Side chain by side chain: a minibinder against NusB

The target was NusB from Chloroflexota, a bacterial protein that helps RNA polymerase read through transcription terminators. Its binding site was a patch of helices and neighbouring loops, with aromatic and aliphatic side chains, charged groups and stretches of exposed backbone.

Target sequence: MRRKARRVILQALYESDVAGHPVEECLGHVLEDTDLDQENVAFVTRMSKEVASAQRALDETIQRFAPSWPVAQLPSLDRNILRLAIHELTSAKETPPKVAINEAVVLAKLFGSEGSPRFVNGVLGSVMTALEEQKGEANPFPRQEVDGADSPTTRPKPRGRAPRGRTR

The starting design, a helical minibinder of 69 residues: MSKLDAYIRAAVKAFDEVPPSGTNPRALLEFYEILVEDYGISPEDAIKILERFQGPPVREKLEKLLEEQ

The two are predicted to dock like this:
Amino acid sequence: MRRKARRVILQALYESDVAGHPVEECLGHVLEDTDLDQENVAFVTRMSKEVASAQRALDETIQRFAPSWPVAQLPSLDRNILRLAIHELTSAKETPPKVAINEAVVLAKLFGSEGSPRFVNGVLGSVMTALEEQKGEANPFPRQEVDGADSPTTRPKPRGRAPRGRTR
Amino acid sequence: MSKLDAYIRAAVKAFDEVPPSGTNPRALLEFYEILVEDYGISPEDAIKILERFQGPPVREKLEKLLEEQ
């Protein structure tokens, strides 16, 4: 049932993000007709509030590992999938990292564009690599500047060829 | 409640009924139809909602699917 719960978390997060309403109000809307049990309602509520509370820090992490696009210009589903997944990777202890990444890719396949699963997987892979390199720090992402050379972009840019003109 | 708020809440409800998968054209079209037919959102506004959630390429994809109906 955690997979269905993550879908409900995503719904609350993107409503809050796009409409600018408190996540508590959005939770009321998405839980109104839910068939989730009490444990999963508690999980949805807690995770949604934690992600909303940490939004600025989560967006800084996204921006660091997806540097080609301002976070505000990402598709809202991709942005909120990444917020949830990064929170699970860095702060929540109840989901193994490999599961958190897999579940984020599942959400991207269900709700995102054709490019969303690859983009989400690439960003989260870069986050995991940084976490593994930074083991032993209290907060592996407090103020790191990482070149996004390893991160996939939201869109492949046309690859430049050697100029055909006079440049060498 | 604003017009934008009503559209966002309609999209949230439709989201749970038919996830608008970018790799499943039938699901994308069905999600669009829910917004337009069940929630009374204009076709152009439904496309704008999908662009906001999935990004700009979805417009061309959806327009092609609608043309094929």

In the starting complex, the binder's first helix lay along target residues Gln11, Tyr14, Glu15 and Val18. The loop after it followed the target from Lys109 to Glu114, and the third helix reached target Ser76 and Leu77. All structures and binding outcomes here were predicted by a model, and none was measured in an experiment.

Each mutant was made from, and compared with, the best design so far, called the reference. The starting design was the first reference.

1. The substitution p.Phe53Asp ranked far lower than the reference. Phe53, in the binder's third helix, had rested against target Tyr14 and Leu77 and shared a backbone hydrogen bond with the latter. With aspartate, the binder could not be placed with confidence. A short, charged side chain was probably a poor match for these largely nonpolar neighbours.

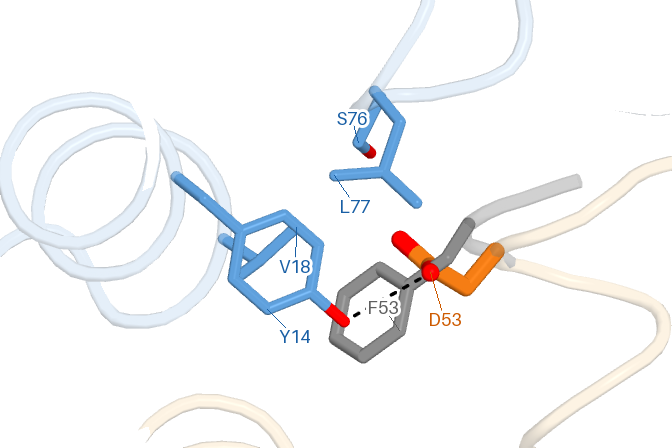
The p.Phe53Asp site, with the old side chain in gray, the new one in orange, and target Tyr14, Val18, Ser76 and Leu77 in blue. These views use one predicted model apiece and draw its polar contacts as dashes; only those that persist from model to model count as bonds in the text.

2. With p.Gly22Arg, predicted binding was much weaker. Gly22 sat in the binder's loop, hydrogen bonded backbone to backbone with target Gly112, and the mutant gave no reliable complex. Glycine allows close approaches and backbone angles that other residues resist, and the loop may have needed either.

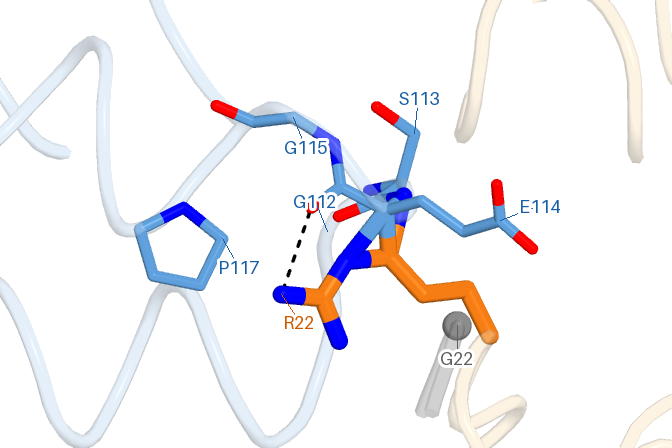
The p.Gly22Arg substitution beside target Gly112, Ser113 and Glu114.

3. A mutant combining p.Ala11Leu and p.Pro20Lys came out behind in the prediction. Ala11, in the binder's first helix, had only grazed target Tyr14, while Pro20 in the loop had leaned on target Phe111. The mutant's position on the target was uncertain. Crowding by leucine and loss of the rigid proline ring were both plausible causes, but the pair could not separate them.

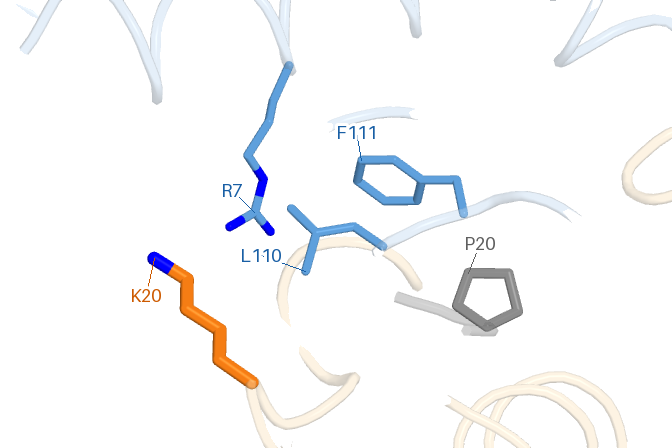
The p.Pro20Lys substitution, overlaid on the reference's pose, with target Arg7, Leu110 and Phe111.

4. Together, p.Phe15Trp and p.Gly22His were expected to hurt a great deal. Phe15 had reached from the binder's first helix to target Leu10, Gln11, Tyr14, Leu77 and Phe111, and binder Gly22 had bonded to the backbone of target Gly112. No trustworthy arrangement emerged with the larger residues. Given mutant 2, losing the glycine might have been enough, so tryptophan's own effect stayed unknown.

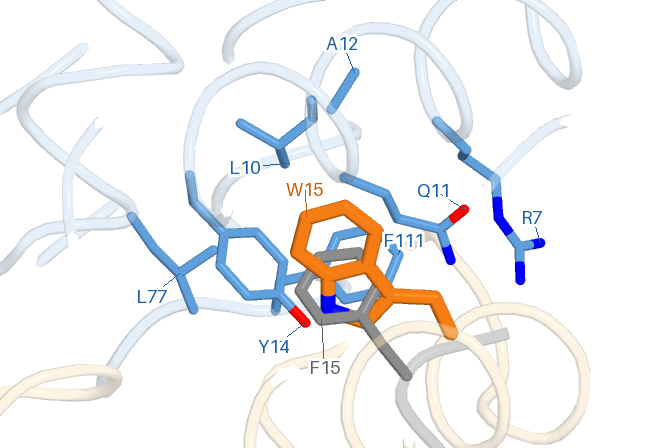
The p.Phe15Trp substitution, overlaid on the reference's pose, among target Leu10, Gln11, Tyr14, Leu77 and Phe111.

5. The p.Arg9Gln mutant fell far behind in the prediction. Arg9, on the binder's first helix, had lain against target His29, and with glutamine the model no longer settled on a binding mode. Arginine's long chain and flat, positively charged tip can cover a histidine ring, and glutamine may have lacked the reach or the charge.

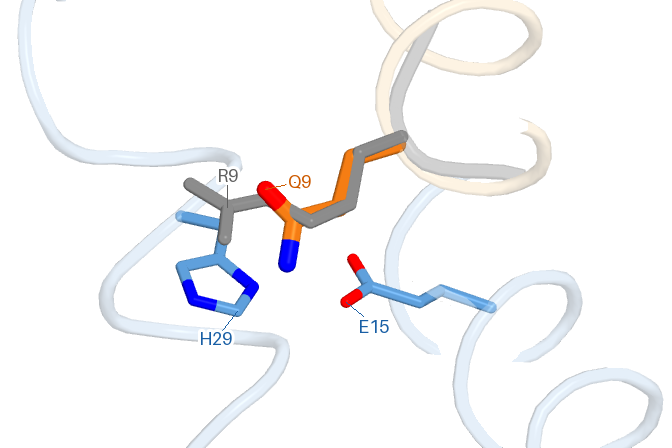
The p.Arg9Gln substitution with target Glu15 and His29.

6. With p.Phe53Met, predicted binding was much stronger, and this mutant became the reference. Methionine kept phenylalanine's contacts with target Tyr14 and Leu77, including the backbone hydrogen bond to Leu77, and added a backbone bond to target Ser76. A flexible hydrophobic chain probably fitted more easily than a rigid ring, letting the binder's third helix settle against the target backbone.

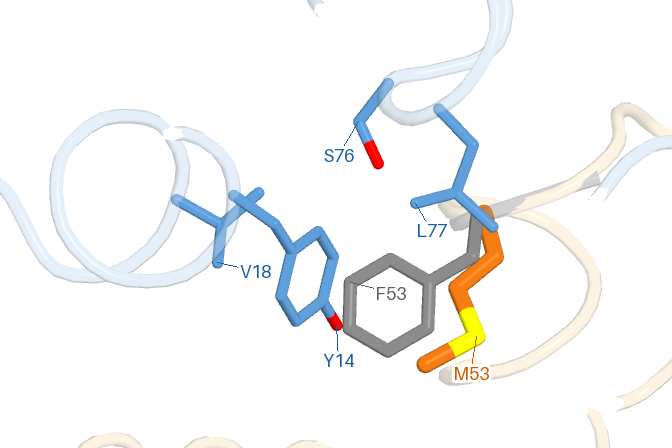
The p.Phe53Met substitution among target Tyr14, Val18, Ser76 and Leu77.

7. At the same position, p.Met53Gln ranked far lower. Glutamine still touched target Tyr14 and Leu77 and even hydrogen bonded to the tyrosine, but the backbone bond to target Ser76 disappeared. Since glutamine and methionine are similar in size, polarity was the likely problem, as with aspartate. A new hydrogen bond does not always repay the cost of taking an amide out of water.

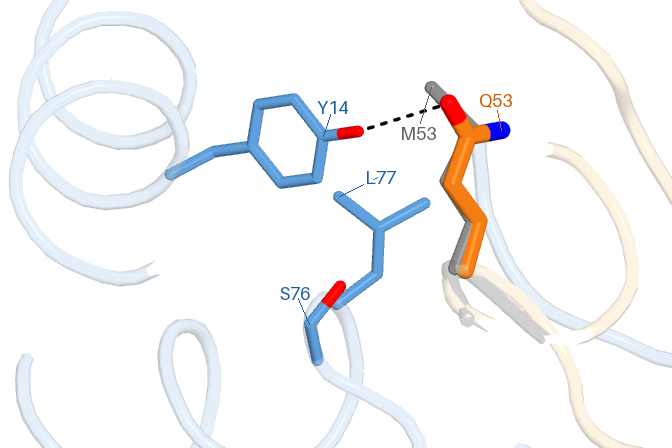
The p.Met53Gln substitution next to target Tyr14, Ser76 and Leu77.

8. The substitution p.Gln54Asn was expected to hurt badly. From the binder's third helix, Gln54 had hydrogen bonded to the backbone of target Phe111 and Gly112 and nestled against Gly112 and Ser113. The mutant could not be docked with any certainty. Asparagine carries the same amide on a chain one carbon shorter, which suggested that reach mattered here.

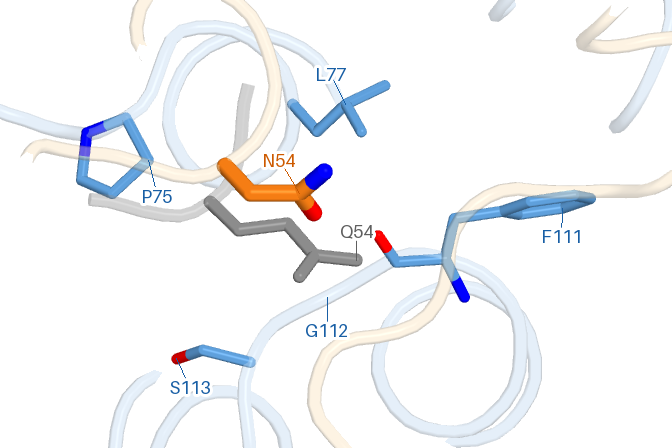
The p.Gln54Asn substitution near target Phe111, Gly112 and Ser113.

9. Predicted binding was far weaker with p.Pro19Tyr. The binder's loop proline had sat against target Leu110 and Phe111, whereas tyrosine found no lasting partner. The binder shifted, its Pro20 left target Phe111, and its Ser21 lost the hydrogen bond to the backbone of target Lys109. Proline had probably been shaping the loop for its neighbours too.

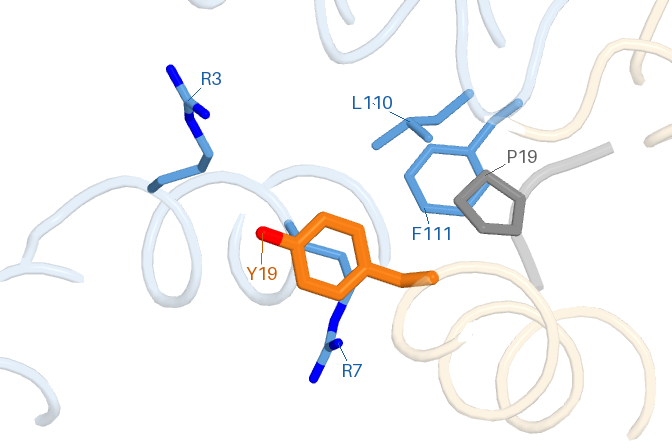
The p.Pro19Tyr substitution with target Arg7, Leu110 and Phe111, the reference binder overlaid on the mutant's pose.

10. The pair p.Ile8Val and p.Asp16Gln, both in the binder's first helix, came out ahead in the prediction and was carried forward. Valine kept isoleucine's contacts with target Glu15, Val18 and Ala19 and also met Tyr14. Glutamine hydrogen bonded to target Gln11, as aspartate had. Nearby, binder Ala11 gained contact with target Tyr14, while binder Val12 lost target Gln11. The smaller valine may have let the helix sit closer to the tyrosine, or removing a charge may have helped, but neither substitution was tested alone.

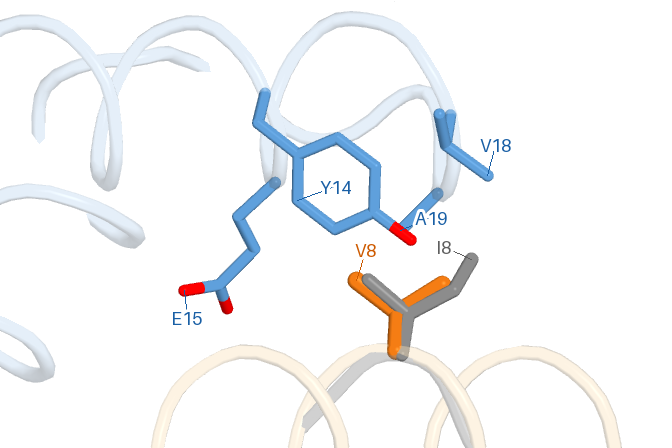
The p.Ile8Val substitution with target Tyr14, Glu15, Val18 and Ala19, the earlier binder overlaid on the mutant's pose.

11. Combining p.Arg9Glu and p.Ala11Ile gave a mutant that ranked much lower. In the reference, binder Arg9 both touched and hydrogen bonded to target His29, while glutamate held no stable contact. Isoleucine met target Tyr14 as alanine had, but binder Val8 and Val12 lost that ring, and binder Asp5 lost its hydrogen bond to target His21. Repulsion between glutamate and target Glu15, or wedging by the bulkier isoleucine, could each have contributed.

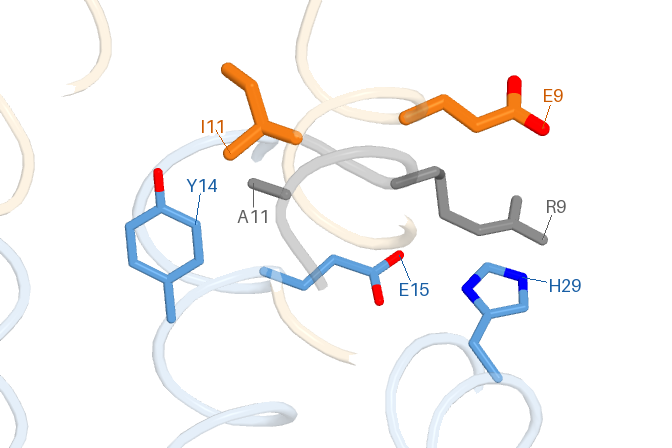
The p.Arg9Glu and p.Ala11Ile substitutions with target Tyr14, Glu15 and His29.

12. The p.Ile49Tyr mutant ranked lower. Ile49, in the binder's third helix, had only brushed target Tyr14, and its replacement made no consistent target contact. Binder Leu4 gained contact with target Val18 and binder Tyr7 hydrogen bonded to target Tyr14, but binder Val8, Ala11 and Val12 all came away from that ring. The larger residue seemed to disturb the seating of the first helix indirectly.

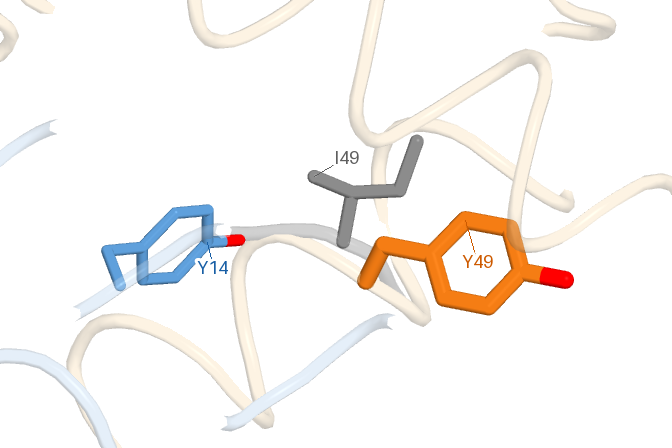
The p.Ile49Tyr substitution and target Tyr14.

13. With p.Ser21Met, the binder came out far behind in the prediction. Its loop residue Ser21 had hydrogen bonded to the backbone of target Lys109, and had both touched target Leu110 and paired with its backbone. The mutant had no dependable placement. Methionine lacks serine's hydroxyl and was probably too large for such a close approach.

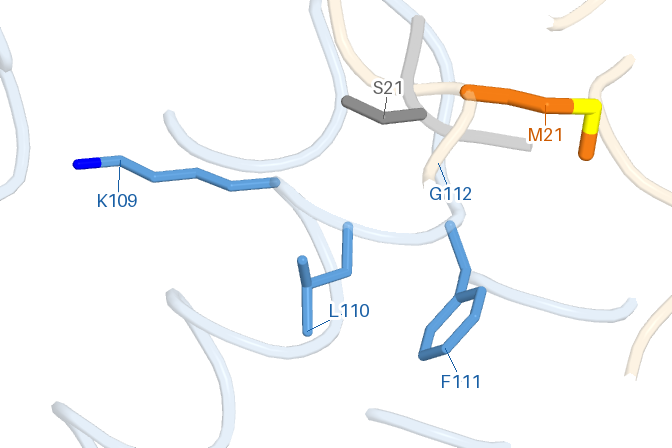
The p.Ser21Met substitution along target Lys109, Leu110, Phe111 and Gly112.

14. The substitution p.Glu60Val left predicted binding about the same and was not kept. Neither glutamate nor valine at this position in the binder's fourth helix stayed in contact with the target, which fitted the lack of effect.

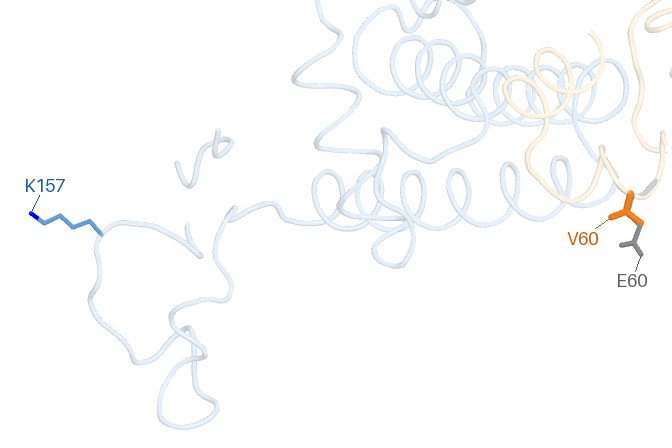
The p.Glu60Val substitution with target Lys157.

15. The substitution p.Leu50Ala was expected to hurt severely. Neither residue engaged the target in a lasting way, so the contacts did not explain the result. One possibility was that leucine supported the binder's own fold, holding the third helix in position.

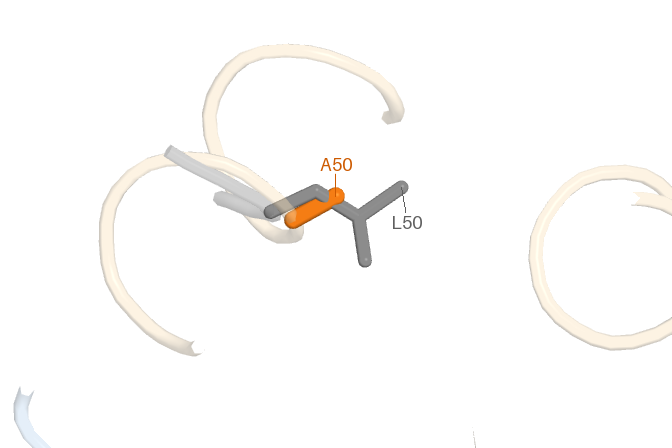
The p.Leu50Ala substitution, with no target residue near enough to show.

16. The p.Ser21His mutant ranked far below the reference. Serine had bonded to the backbone of target Lys109 and Leu110, and with histidine the complex could not be modelled confidently. Histidine can form hydrogen bonds, so, taken with methionine, this pointed to a need for small size and suitable geometry.

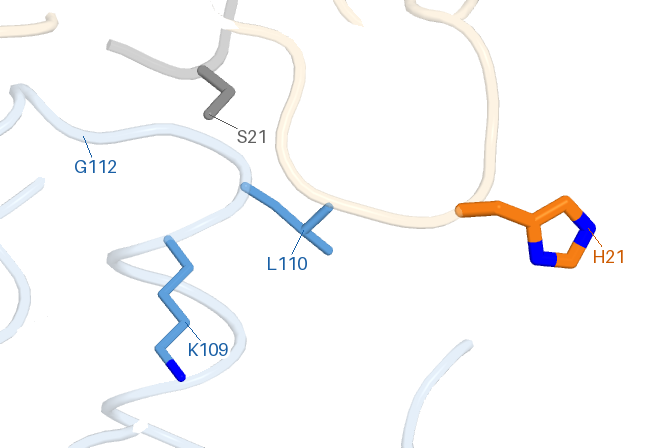
The p.Ser21His substitution, overlaid on the reference's pose, beside target Lys109, Leu110 and Gly112.

17. The substitution p.Phe15Met was expected to help, and the mutant became the reference. Binder Phe15 had contacted target Gln11, Tyr14, Leu77 and Phe111, while methionine kept just Tyr14 and Phe111. The lost contacts did not account for a gain. Methionine's flexible, sulfur-containing chain often sits well against aromatic rings, and it may have fitted here with less strain.

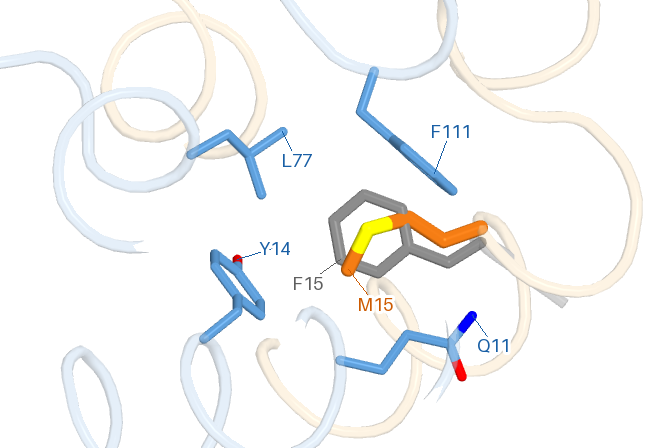
The p.Phe15Met substitution among target Gln11, Tyr14, Leu77 and Phe111.

18. With p.Gln54Trp, predicted binding was much weaker. Tryptophan kept a hydrogen bond to the backbone of target Phe111 and lay against Phe111 and Gly112, but lacked glutamine's bond to Gly112 and contact with Ser113. The binder moved: its Ala11 left target Tyr14, its Pro19 left target Phe111, and its Ser21 lost the bond to target Lys109. The bulky ring apparently could not fit without displacing other parts of the interface.

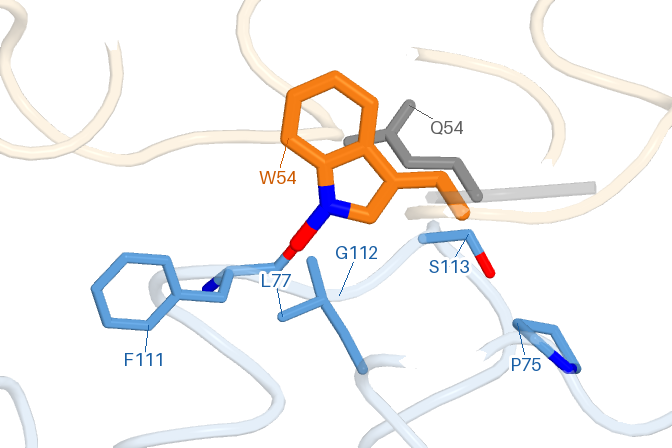
The p.Gln54Trp substitution with target Pro75, Leu77, Phe111, Gly112 and Ser113.

The best design overall was mutant 17, carrying p.Ile8Val, p.Phe15Met, p.Asp16Gln and p.Phe53Met. It ranked far higher than the start, and its interface was predicted with confidence.

Final sequence: MSKLDAYVRAAVKAMQEVPPSGTNPRALLEFYEILVEDYGISPEDAIKILERMQGPPVREKLEKLLEEQ

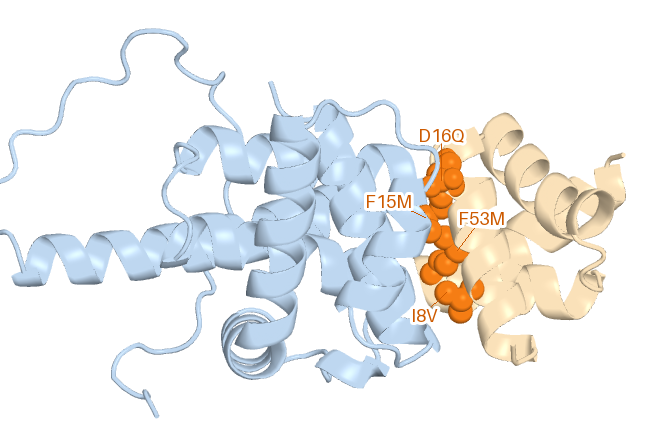
The whole final complex, with the target in pale blue, the binder in pale orange and the side chains that differ from the start as orange spheres.

Against the target's Tyr14, Leu77 and Phe111, the predictions favored flexible hydrophobic side chains. Methionine outranked phenylalanine at binder positions 15 and 53, while aspartate and glutamine at 53 ranked far lower. Along the binder's first helix, they favored Arg9 facing target His29, small residues at 8 and 11 beside target Tyr14, and Gln16 facing target Gln11, although positions 8, 11 and 16 were only changed in pairs.

Along the target stretch from Lys109 to Ser113, the predictions favored a closely fitted binder loop of Pro19, Ser21 and Gly22, probably with Pro20, joined by Gln54 reaching the target backbone. The changes to avoid were bulk in that loop, a shorter or bulkier side chain at binder position 54, polarity at 53 and loss of Arg9. Even away from direct contact, the predictions favored keeping binder Ile49 and Leu50 over enlarging the first or trimming the second.